How can a small helical protein grip a surface that mixes exposed backbone, greasy side chains and acidic groups, when every polar atom it buries must give up water? That was the problem posed by this site on L-fuculose phosphate aldolase from Methanomassiliicoccales. Every structure and outcome here reflects a computational prediction, not a laboratory measurement.

Target sequence: MSDPREEIVKYGKMMYDRKLNTGASGNISARTEKGTMFITPSGSCKGLLEADQMVEISIADGKVIGTGRPSMETPFHLAFYRNRPDVMAVVHSHPMFCTVCACGNIKVRPNLTPEGLLVLGKDVPMVSYATPGSEDLAALVQGSMASANAFLLEKHGAITLGKDLAEAYFRMETLEYMAELQYHIESDQHGIVHNKFRSLQPAEVERILKGK

Starting 93-residue minibinder: GDDDEGYYAYYSFRDKNSALIELADKIKESLKDDDFKKVEKYLKALRKVLKEVEKLNERGVEGIGDSDVDQVRAFIRYYESKLERLKEERARR

Mutations were made in the binder, each time on the best design so far, called the parent sequence. Residues numbered above 100 belong to the target, which faced the binder's first and third helices.

The first mutant had methionine in place of Ile21, phenylalanine in place of Ser67, valine in place of Phe75 and glutamine in place of Lys82. On the first helix, Ile21 had rested against Ala130; on the third, Ser67 had grazed Pro125, Phe75 had covered Asp136 and Leu140, and Lys82 had paired with Glu135. The predicted verdict was destabilizing for binding. No reliable placement emerged, and no single mutation could be blamed.

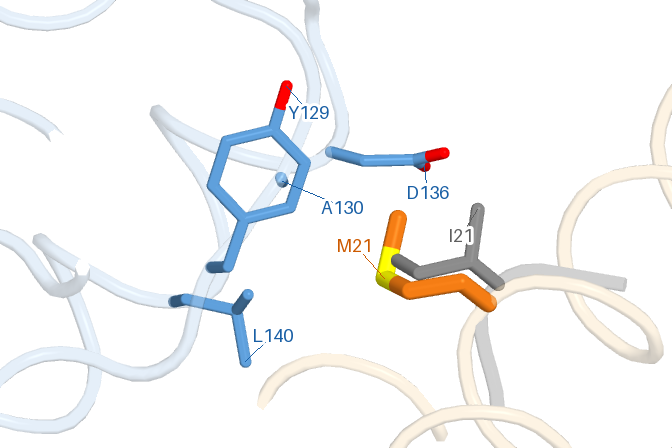
Methionine in place of Ile21, overlaid on the parent's pose near target Tyr129 and Ala130, with the old side chain gray, the new orange and the target blue. Here and below, any dashes link polar atoms that lie close in one sampled model; the text follows the consensus of the predictions, so the two can differ.

Next came alanine in place of Arg14, histidine in place of Lys28 and glycine in place of Gln71. Arg14 had brushed Asn105, Lys28 had formed a salt bridge with Asp136, and Gln71, on the third helix, had hydrogen-bonded to the backbone of Met126 and Ser128. Versus the parent sequence, this mutant was predicted to bind worse. Its position was uncertain, perhaps because those polar links were gone.

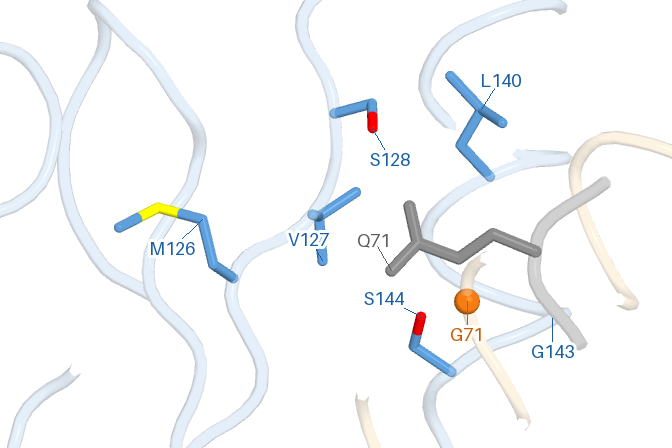
Glycine in place of Gln71, near target Met126 and Ser128.

Another mutant combined phenylalanine in place of Tyr10, serine in place of Leu20 and arginine in place of both Gln71 and Phe75. Tyr10 had skimmed Asn105 and Leu20 had lacked a steady partner, while the other two had shared Leu140. This binder was a weaker predicted hit, with no settled pose. Charges beside that greasy leucine may have been costly.

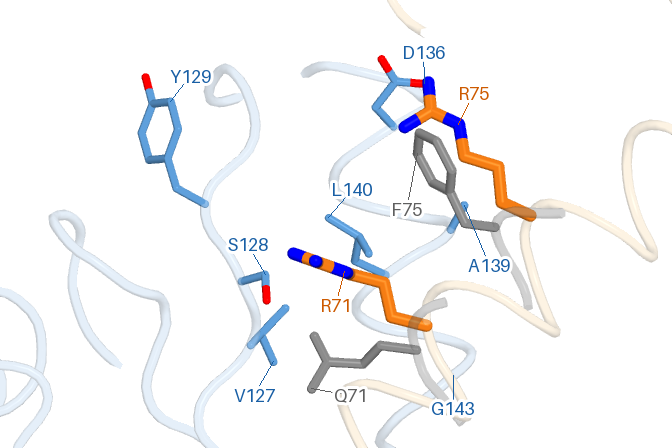
Arginine in place of Gln71 and Phe75, overlaid on the parent's pose near target Ser128 and Leu140.

Methionine in place of Gln71 changed only the residue that had bonded to the target's loop while leaning on Leu140 and Gly143. The computed verdict was destabilizing, and the binder could not be placed confidently. Methionine is roughly glutamine's size but lacks its amide, suggesting that filling the space could not replace hydrogen bonding.

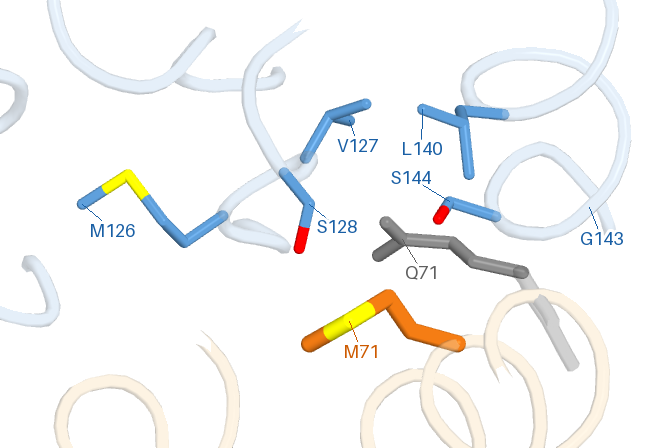
Methionine in place of Gln71, near target Met126, Ser128 and Leu140.

Asparagine in place of Asp70 altered a third-helix residue that had only grazed Gly143. Versus the parent sequence, it was predicted to bind far better, and it was carried forward. Asn70 still only grazed Gly143, while Glu135 lost its hydrogen bond from Tyr78 and its salt bridge with Lys82. The contacts did not explain the gain, though shedding a negative charge near an acidic target helix may have helped.

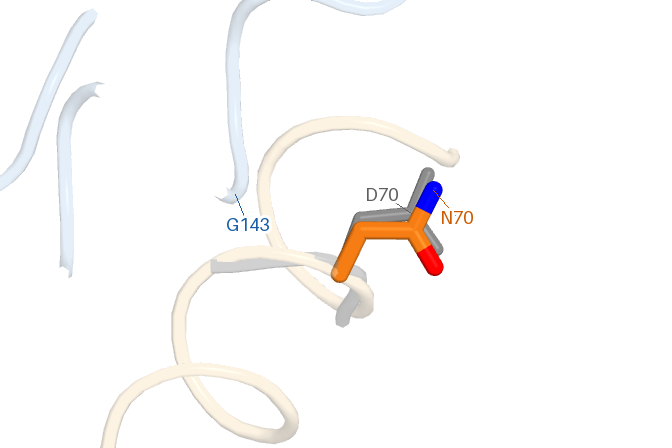
Asparagine in place of Asp70, beside target Gly143.

The new parent received aspartate in place of Arg14, valine in place of Ala24 and arginine in place of Phe75. Here Arg14 had paired with Glu154, Ala24 had brushed Asp136, and Phe75 had covered Asp136 and Leu140. The result was a far weaker predicted hit, without a dependable pose. Charge reversal near Glu154 and lost nonpolar packing were both plausible causes.

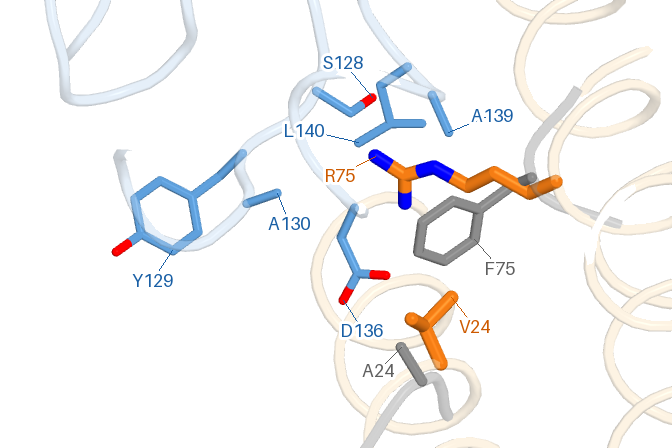
Arginine in place of Phe75 and valine in place of Ala24, overlaid on the parent's pose near target Asp136 and Leu140.

Lysine in place of Tyr79 exchanged a third-helix side chain that had hydrogen-bonded to Asp136. The modelled verdict was strongly destabilizing, and the binder's placement became uncertain. Lysine can pair with aspartate, so the contacts offered no clear explanation; complementary charge was apparently insufficient in this parent.

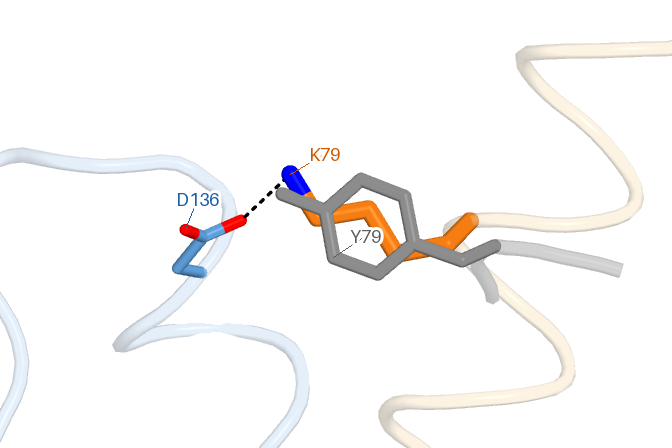
Lysine in place of Tyr79, beside target Asp136.

Then came lysine in place of Arg14, arginine in place of Lys28, aspartate in place of Glu58 and leucine in place of Gln71. Arg14 and Lys28 had paired with Glu154 and Asp136 respectively, Glu58 had made no lasting contact, and Gln71 had held the loop backbone. Against the parent sequence, predicted binding was far worse. No trustworthy pose resulted. The other mutations preserved charge, leaving the missing amide as the leading suspect.

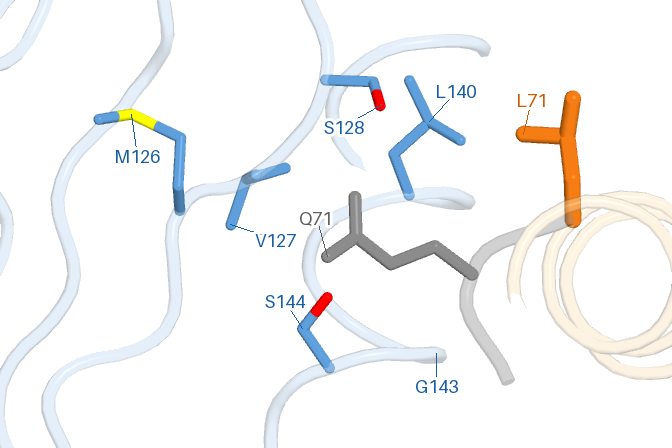
Leucine in place of Gln71, near target Met126, Val127 and Ser128.

A third-helix mutant carried proline in place of Asn70, leucine in place of Gln71 and asparagine in place of Tyr78. Asn70 had skimmed Gly143, Gln71 had bonded to the loop, and Tyr78 had lain against Glu135 and Ala139. It was a much weaker hit in the prediction, with unresolved contacts. Besides the lost amide and ring, proline may have distorted the helix.

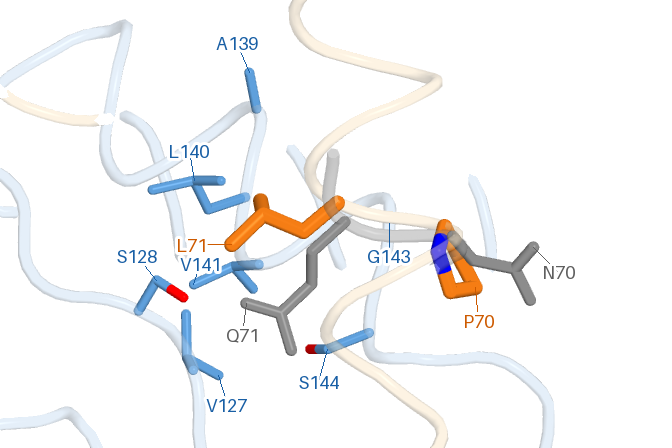
Leucine in place of Gln71 and proline in place of Asn70, overlaid on the parent's pose near target Ser128 and Gly143.

Proline in place of Ile21 arrived with tyrosine in place of Glu22 and leucine in place of Phe75. Ile21 had leaned on Tyr129, Glu22 had lacked a steady partner, and Phe75 had covered Asp136 and Leu140. The predicted verdict was stabilizing for binding, and this became the parent sequence. Leu75 kept phenylalanine's partners, Pro21 only brushed Tyr129, Tyr22 stayed unengaged, and Asn70 settled against Gly143. A smaller hydrophobe at position 75 may have allowed closer seating, but no mutation was tested alone.

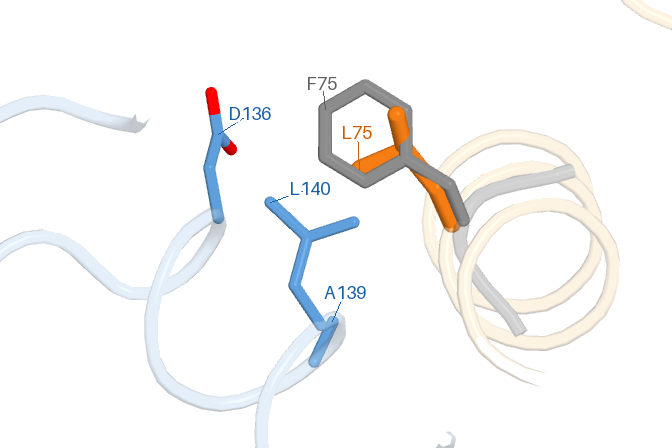
Leucine in place of Phe75, near target Asp136, Ala139 and Leu140.

The next mutant had arginine in place of Lys28, leucine in place of Gln71 and tyrosine in place of Leu75. Lys28 had paired with Asp136, Gln71 had held the loop, and Leu75 had pressed against Asp136 and Leu140. Versus the parent sequence, it was expected to bind far worse. Its pose was unreliable, consistent again with losing the amide.

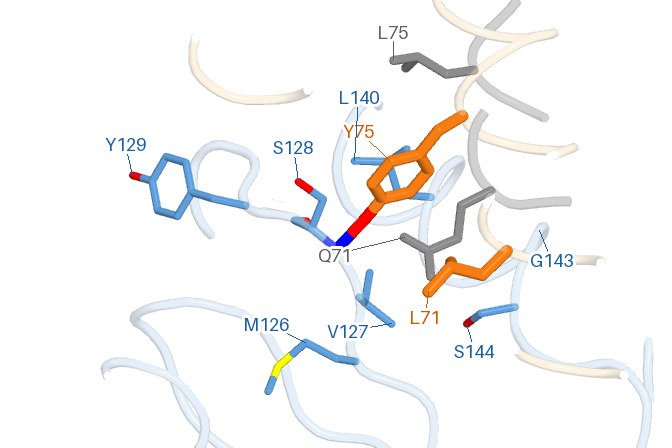
Leucine in place of Gln71 and tyrosine in place of Leu75, near target Ser128 and Leu140.

Methionine in place of Ala24, tryptophan in place of Gln71 and histidine in place of Ala74 followed. Ala24 had grazed Asp136, Gln71 had nestled among Val127, Leu140 and Ser144, and Ala74 had skimmed Ala139 and Gly143. This binder was a far weaker predicted hit, with no clear placement. Crowding may have compounded the loss of glutamine's hydrogen bonds.

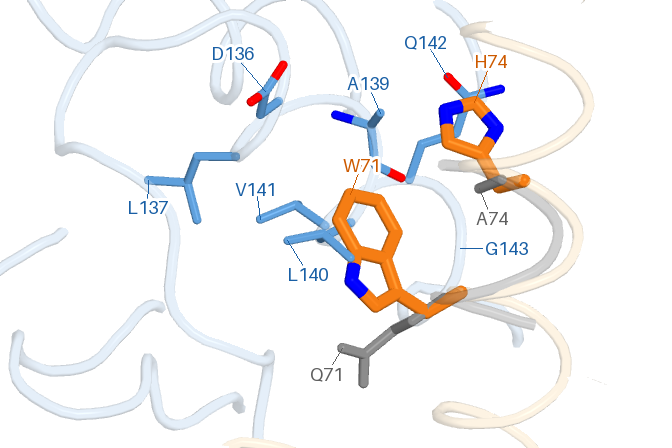
Tryptophan in place of Gln71 and histidine in place of Ala74, overlaid on the parent's pose near target Ala139, Leu140 and Gly143.

Another mutant put lysine in place of Ala24, leucine in place of Gln71 and glutamine in place of Leu75, whose partners had included Asp136, the loop backbone and Leu140 respectively. The computed verdict was strongly destabilizing, with no credible pose. Leucine and glutamine had traded places, probably leaving each facing the chemistry that suited the other.

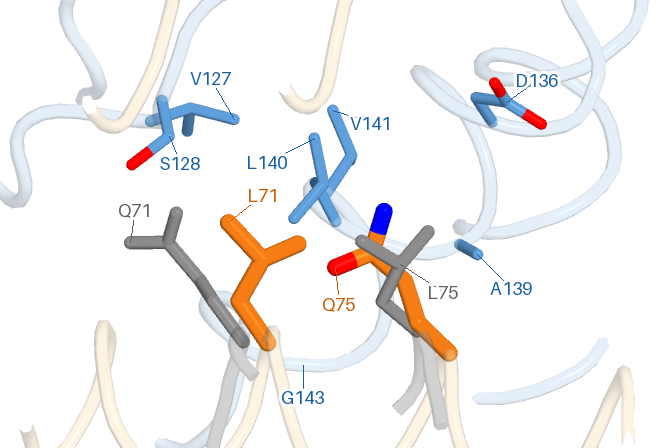
Leucine in place of Gln71 and glutamine in place of Leu75, overlaid on the parent's pose near target Ser128 and Leu140.

Glycine in place of Ala24 was combined with asparagine in place of Asp34, histidine in place of Asn57 and lysine in place of Tyr79. Ala24 had brushed Asp136 and Tyr79 had hydrogen-bonded to it; Asp34, in a loop, and Asn57, on the second helix, had lacked steady contacts. Versus the parent sequence, this mutant was predicted to bind better, and all four mutations were kept. Lys79 formed a salt bridge with Asp136 as Lys28 lost its own. Gly24 still grazed that aspartate, the like-charged Asp25 came close to it, and Asn34 and His57 remained unengaged. Since lysine alone had fared far worse, its effect apparently depended on the accompanying or intervening mutations.

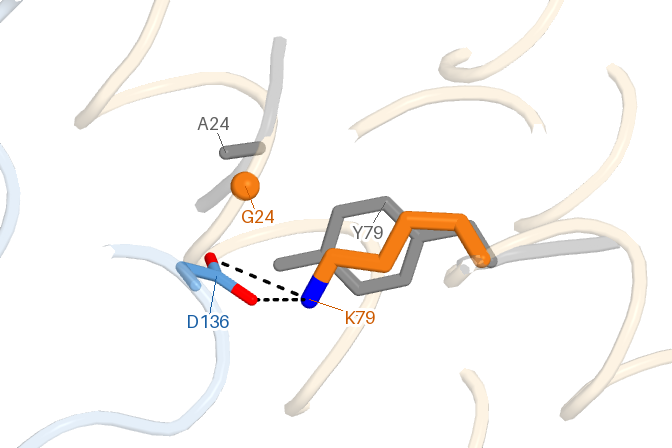
Lysine in place of Tyr79 and glycine in place of Ala24, beside target Asp136.

That parent received aspartate in place of Arg14, isoleucine in place of Asn17, arginine in place of Leu75 and arginine in place of Lys87. Arg14 and Asn17 had hydrogen-bonded to Ser128, Leu75 had covered Asp136 and Leu140, and Lys87 had lacked a regular partner. The mutant was a far weaker predicted hit and could not be placed reliably. Lost bonds to Ser128 or a charge beside Leu140 may have been responsible.

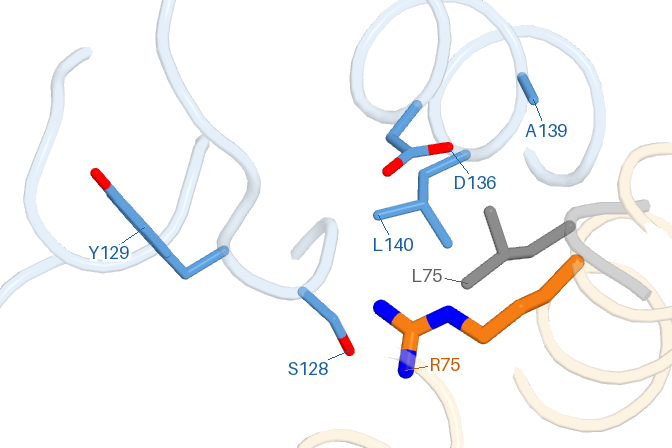
Arginine in place of Leu75, near target Asp136 and Leu140.

The best design therefore carried Pro21, Tyr22, Gly24, Asn34, His57, Asn70, Leu75 and Lys79. It was predicted to bind far better than the start, with a confidently modelled interface.

Final sequence: GDDDEGYYAYYSFRDKNSALPYLGDKIKESLKDNDFKKVEKYLKALRKVLKEVEKLHERGVEGIGDSDVNQVRALIRYKESKLERLKEERARR

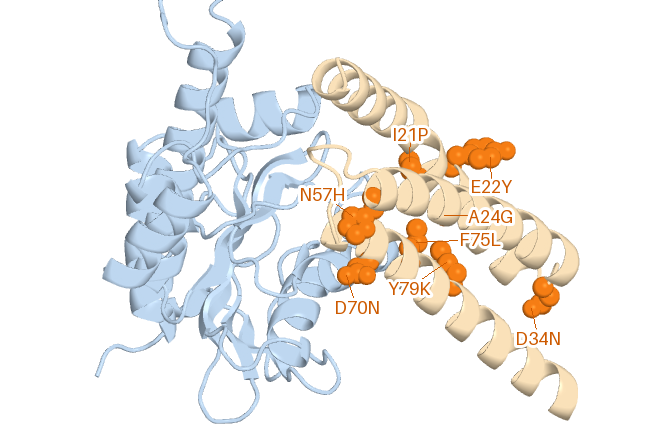
The final complex, with the target pale blue, the binder pale orange and side chains that differ from the start as orange spheres.

The predictions favored a binder anchored by its third helix. Gln71 supplied an amide to the target's Met126 and Ser128 backbone, and every mutant lacking it fared worse. Neutral asparagine was much preferred to aspartate at position 70. Leu75 provided nonpolar packing against target Leu140, Tyr78 covered target Glu135 and Ala139, and position 79 offered target Asp136 a polar partner, with lysine succeeding in only one setting. On the first helix, Tyr10 and Tyr11 hydrogen-bonded to the target's Asn105 backbone, and Arg14 and Asn17 to its Ser128. Above all, the predictions argued against replacing Gln71. More tentatively, because these mutations never came alone, they disfavored aspartate at position 14 and arginine, glutamine, tyrosine or valine at position 75.